Side-chain replacements in a minibinder against a putative restriction endonuclease

The target was a putative restriction endonuclease domain-containing protein from Deinococcota, possibly a single domain of it.

Target sequence: MEKMLARKPLSLERYLEEEAESPVKREFYRGFPYAMAGASALHNRVALNIAARFLEAARPRGCRVYMSDMKLRIRDEAVYYPDVMVVCGEGPPHPYYEEAPCAVVEVLSPATEALDRREKRAMYLSLDSLQVYLLVDPERRRFTAYRLTPEGFVEEEGEEVDVPCLDLRLTLEDAFRL

Starting binder: MTKQQEKDYRHVLGIGVTIKIADKSTREEAEKLYNGEGMSREEIREKLPGITDEEYEMIEEFLKEVEEIDKEFQ

Predicted structure:
């Protein structure tokens, strides 16, 4: 079991050097890394279904789709491993991270729901590139989406979500398909 | 560390502990640890009824670490 015992903040560059050699994935928030929680089979399958659906839409548009193991770097403040993310345009800027996703998906687990709804939400919604942040509740079979509008991000709940950079409407049937 | 860095450290430690707590209501109460809002080590079972022994040890270890940081930032 990995423990977060580092008392001194790391620069983001130092975190990246350490993470390259780490036996476990760790996310990074304002100087401090922490180990990620494990995921259930249901969580994994939902993320996979969404990634597959996104990939079908992404290929003709030249967008890249990643799941689980690709870092998202947010300035010098945070690094996360989103369950699914979509990046369109030039890049990646680095072999091991992206910086400018247009869509980010987190599949909720019991242990991390608060983090996904607070700290990660704040960081993801701060990205100029982001069009939608999607939270998928596998137990309740619901979407919560933060969608960019001219007045800023709005929160929506429902059974469908638009992913504008992919010209795609994702449904619960897509996410929970066997 | 600066005062802000100390707050960020406590916050991340709180994240690391609370993401491992299985029971939802227990986890929600424990999330108050994100901001350094305290409980004494004697209060853990009172404020977090239903935690497992393993979860108790993690929370106690977190509170000990916070105490050590407080000593350094006197």

All structures and binding outcomes here came from computation, and none was measured.

The first candidate, I19Y + E68D, was predicted to come out behind the starting design. In the binder's first helix, Ile19 had rested against target Ala111, while Glu68 in the fourth helix had only grazed target Arg7. The variant could not be placed reliably on the target, so crowding by the larger tyrosine was only a possible explanation.

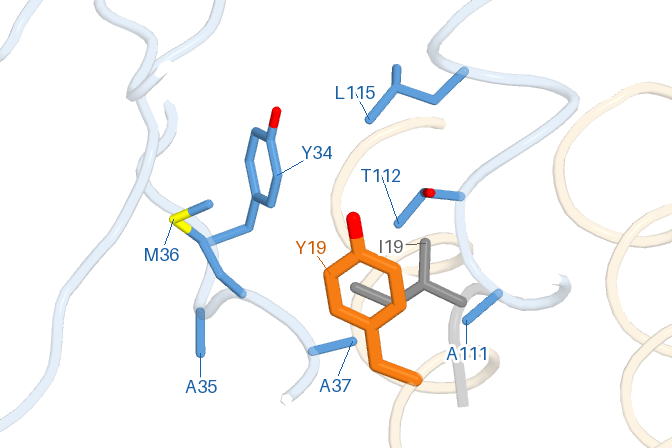
I19Y, with the old side chain gray, the new one orange and target residues blue, including Tyr34, Ala111, Thr112 and Leu115. Only one of the repeated predictions is pictured each time, with dashes for its possible hydrogen bonds; the text follows the consensus of the predictions, so the two can differ.

All told, the Q5F + E65K variant was computed to bind far more weakly. Binder Gln5 had lain against target Pro9, and binder Glu65 had formed a salt bridge with target Arg7. No dependable pose emerged. A lysine facing that arginine would plausibly be repelled, though the phenylalanine may have contributed too.

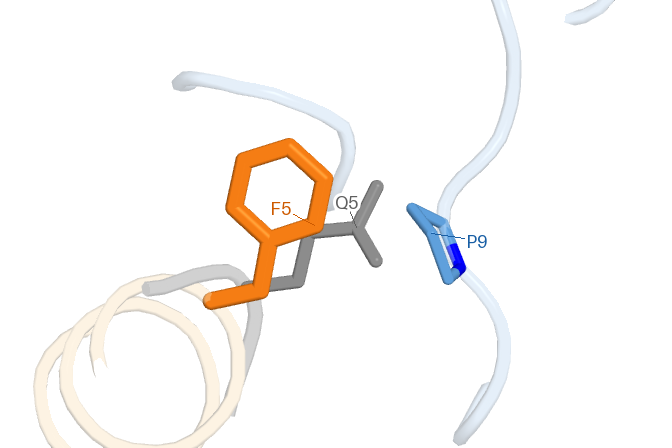
Q5F beside target Pro9, with the variant laid onto the earlier design's pose.

For V12A + L13V, the predicted binding verdict was a decline. Binder Val12 had nestled among target Tyr29, Phe32 and Tyr34, and binder Leu13 had met target Met4. Both replacements removed hydrocarbon surface and probably loosened this packing, but the new pose was too uncertain to tell.

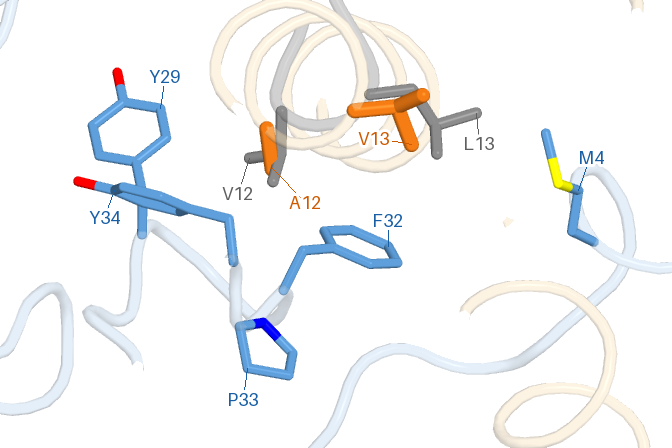
V12A + L13V with target Met4, Tyr29, Phe32, Pro33 and Tyr34.

Were V12S + I15R adopted, the target was expected to be held far more weakly. Binder Ile15 had extended the hydrophobic contact around Val12 by touching target Tyr34 and Leu115. There was no trustworthy pose, but burying a hydroxyl and a charge against those side chains would likely be costly.

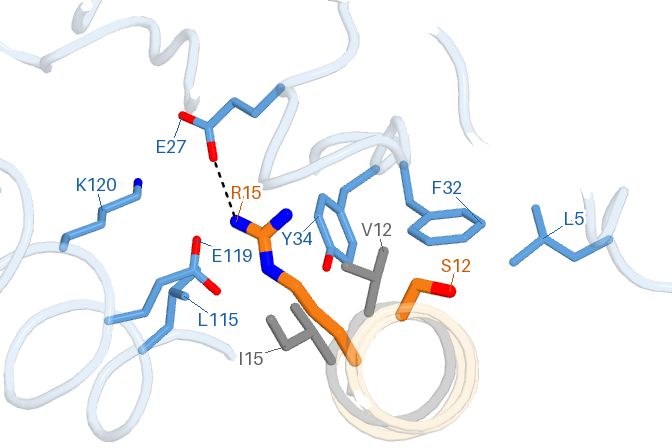
V12S + I15R with target residues including Phe32, Tyr34, Leu115 and Glu119.

If tested, Y9I + I19F was expected to finish far behind the running best, still the starting design. Binder Tyr9 had spread across target Ala6, Arg7 and Phe32, which isoleucine might cover poorly, and position 19 again received a ring where isoleucine had met target Ala111. The binding mode was unresolved, and neither replacement could be singled out.

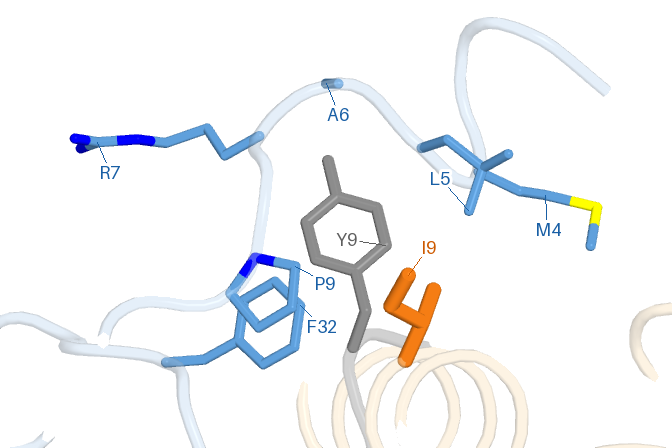
Y9I with target residues including Leu5, Ala6, Arg7 and Phe32.

Overall, the L13Y variant bound far more weakly in the prediction. The binder's leucine had leaned on target Met4, and with tyrosine there no convincing pose was found. The larger ring apparently did not suit this version of the binder, for reasons the contacts did not reveal.

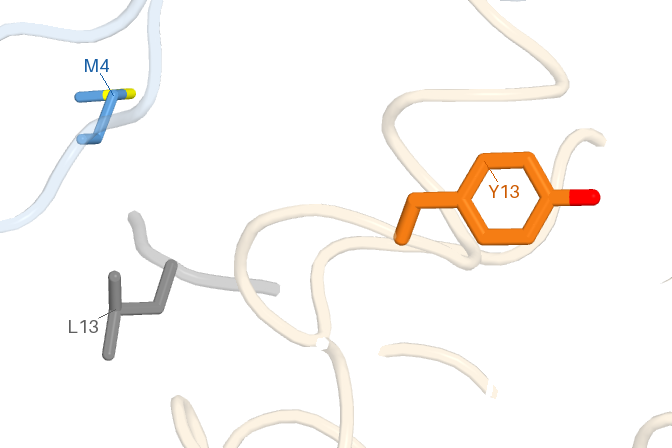
L13Y beside target Met4, with the variant laid onto the earlier design's pose.

The computed verdict on V12H + R27Y was that binding worsened. Arg27, in the binder's second helix, had lain against target Pro110 and Ala111 and hydrogen-bonded to the proline's backbone. Losing that bond could have hurt, as could putting a polar histidine among the target's aromatic rings at position 12, but the variant's placement was uncertain.

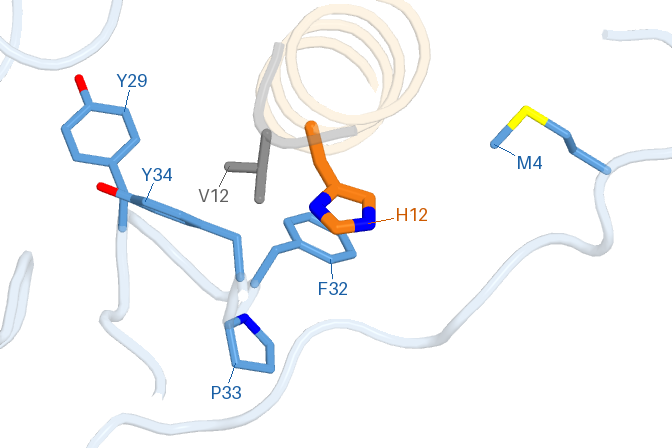
V12H with target Met4, Tyr29, Phe32, Pro33 and Tyr34.

With H11L adopted, the target was predicted to be held more tightly. Binder His11 had touched target Tyr29 and Glu119, hydrogen-bonding to the latter. Leucine kept both neighbours without the bond, suggesting that nonpolar packing mattered more here. Elsewhere, binder Arg27 gained a salt bridge to target Glu113, and binder Lys24 no longer sat near the like charge of target Arg140, while some packing contacts came and went. This candidate became the running best.

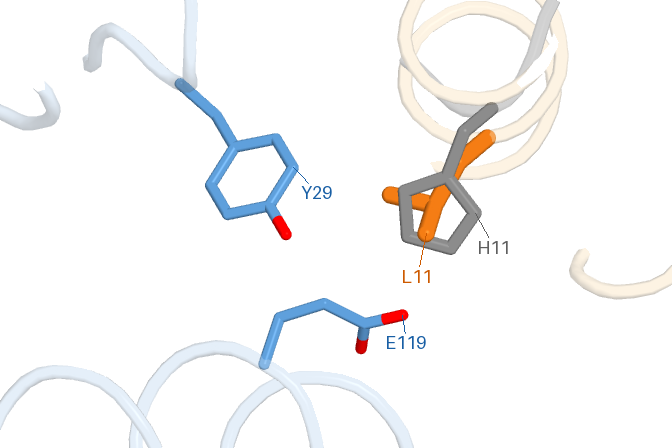
H11L with target Tyr29 and Glu119.

Added to that design, D23E + V66S was predicted to come out far ahead. Neither binder position had previously made steady contact. Glu23, one methylene longer than aspartate, reached target Ala37 and hydrogen-bonded to the backbone of target Gly38, while Ser66 in the fourth helix bonded to target Glu119. The pose shifted, and binder Leu11 left target Tyr29 and Glu119. Either new hydrogen bond, or the shift itself, might have accounted for the gain, and both replacements were carried forward.

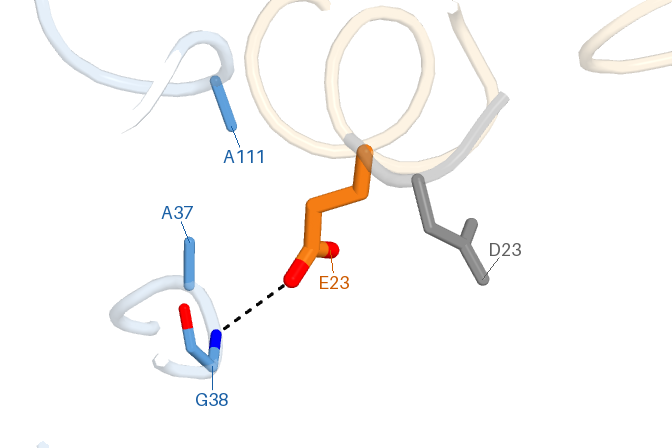
D23E with target Ala37, Gly38 and Ala111.

Taken together, L13Y + E67K gave stronger modelled binding. Binder Leu13 had by now no steady partner, whereas Tyr13 settled against target Met4 and Leu5. Binder Val12 and Val17 also gained contacts with that loop, and binder Glu6 paired with target Arg7. Position 67 only brushed target Arg118 before and after. L13Y alone had fared badly earlier, so the shifted pose may have made room for the ring, although a contribution from Lys67 could not be excluded. Both joined the running best.

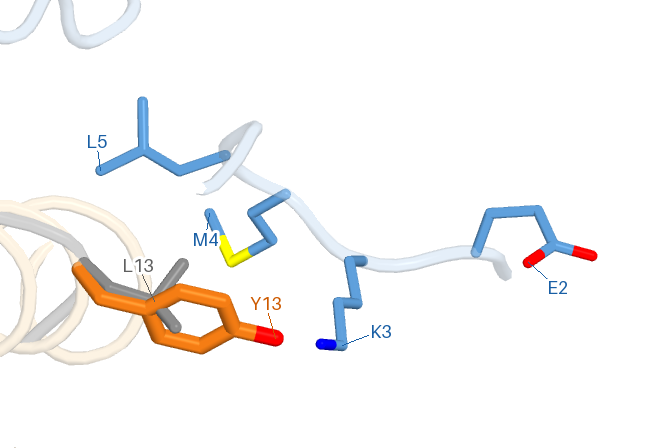
L13Y with target Glu2, Lys3, Met4 and Leu5.

For K20M + Y34I, the verdict was a large drop in predicted binding. Methionine preserved the contact of binder Lys20 with target Met4. The binder's Tyr34, in the second helix, had covered target Ala111 and Ala114, hydrogen-bonded to the Ala111 backbone and used its own backbone to bond to target Arg118. Isoleucine scarcely reached that surface, making it the likelier culprit. Binder Glu31 also ended up near the like charge of target Glu113.

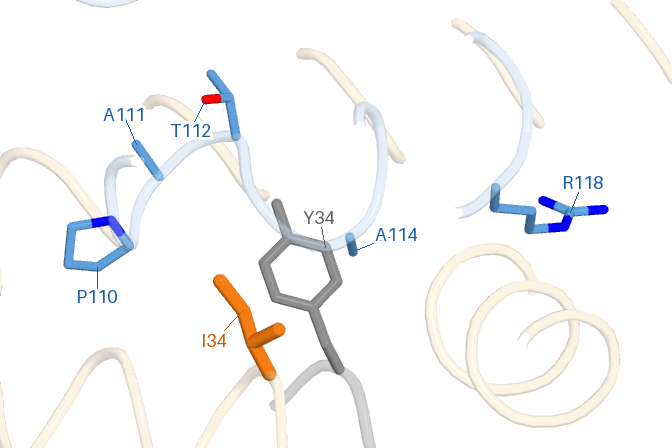
Y34I with target Pro110, Ala111, Thr112, Ala114 and Arg118.

Had I15K + Y34I been adopted, the predicted hold on the target would have been far weaker. Binder Ile15 had sat among target Tyr29, Tyr34 and Leu115. The binder now took a different pose, in which neither new residue made steady contact. As with arginine earlier, a charge at position 15 seemed ill suited to that hydrophobic patch, though it again came with a second replacement.

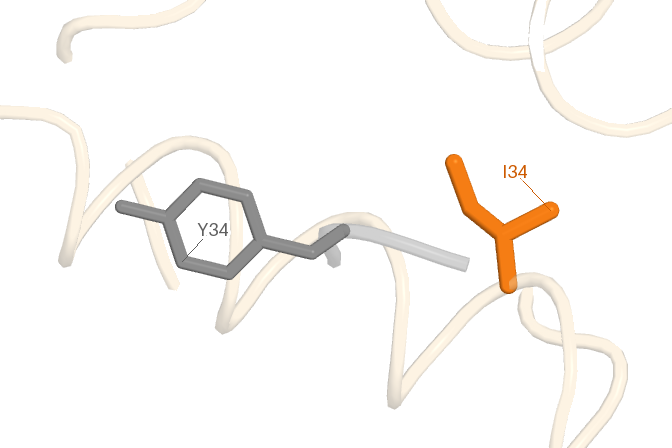
Y34I, with the old binder laid onto the new pose and no target residue near enough to draw.

Put to the test, Y13V + K20G was expected to fall behind the running best. Binder Tyr13 and Lys20 had both reached target Met4, and neither smaller residue kept a steady contact. Binder Val17 lost Met4 too, suggesting that holding this loop took side chains with some reach.

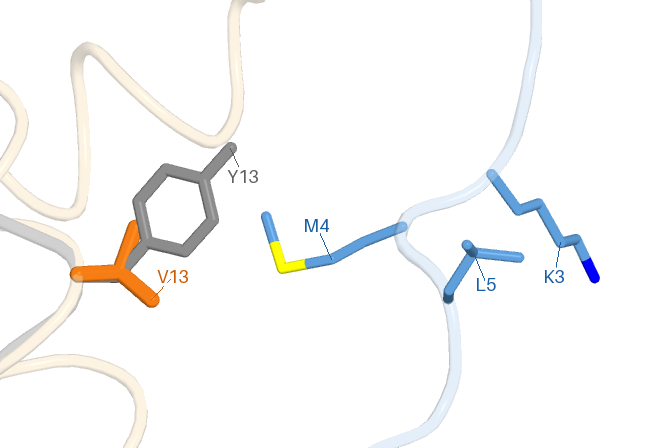
Y13V with target Lys3, Met4 and Leu5.

All told, the S66L variant was modelled to bind far more weakly. Leucine lay against target Arg118 but gave up the serine's hydrogen bond to target Glu119, and more distant packing was lost, including that of binder Ile15 with target Tyr29. With valine also having made no steady contact here, this single replacement argued for a small polar side chain.

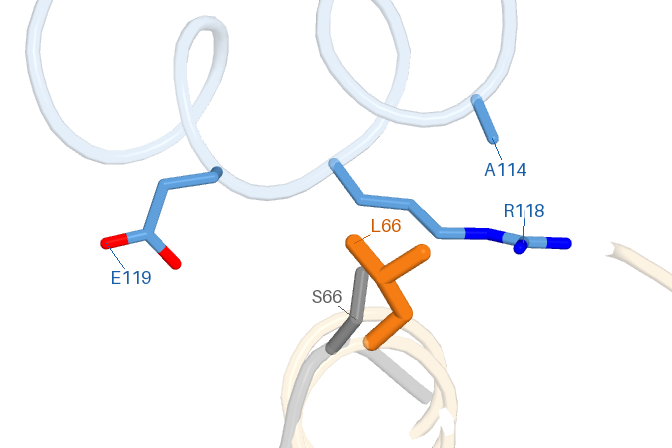
S66L with target Ala114, Arg118 and Glu119.

The verdict on G16Q + R27Q was weaker computed binding. Binder Gly16 had hardly met target Met4, whereas glutamine bonded to its backbone and touched both it and target Tyr34. However, binder Arg27 had been forming salt bridges with target Glu113, Asp137 and Glu139, and Gln27 retained only the contact with target Pro110. Losing the charge probably outweighed any gain, although Gln16 might itself have disturbed the first helix's packing.

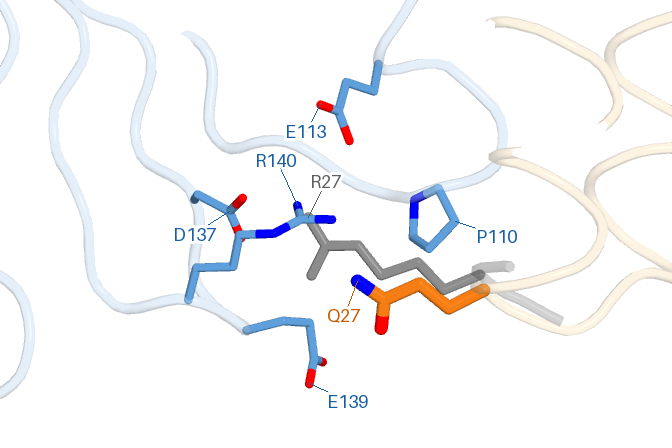
R27Q with target Pro110, Glu113, Asp137, Glu139 and Arg140.

The best design in the series carried H11L + L13Y + D23E + V66S + E67K. It ranked far above the start in predicted binding, with a confidently modelled interface.

Final binder: MTKQQEKDYRLVYGIGVTIKIAEKSTREEAEKLYNGEGMSREEIREKLPGITDEEYEMIEEFLKESKEIDKEFQ

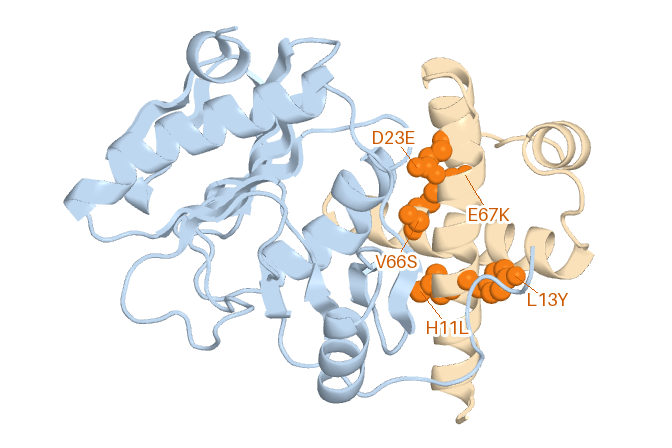
The whole final complex, with the target pale blue, the binder pale orange and the side chains that differ from the start as orange spheres.

The predictions favored a hydrophobic face on the binder's first helix, with Tyr9, Val12, Ile15 and Ile19 covering target Tyr29, Phe32, Tyr34 and Leu115, and leucine preferred to histidine at position 11. Binder Tyr13 and Lys20 reached the target's Met4 loop, though the tyrosine was favored only in the later design, alongside Lys67. In the fourth helix, Phe73, never varied, lay against a patch including target Leu125, Tyr146 and Phe153.

Around that core, the predictions favored matched polar groups on the binder: glutamate at 23 for the backbone of target Gly38, arginine at 27 for the acidic cluster around target Glu113, tyrosine at 34 for target Ala111, and serine at 66 for target Glu119. They disfavored leucine at 66 and, on the less certain evidence of paired replacements, smaller or polar residues at 12, positive charge at 15 or 65, aromatic rings at 19, and the loss of binder Tyr9, Arg27 or Tyr34.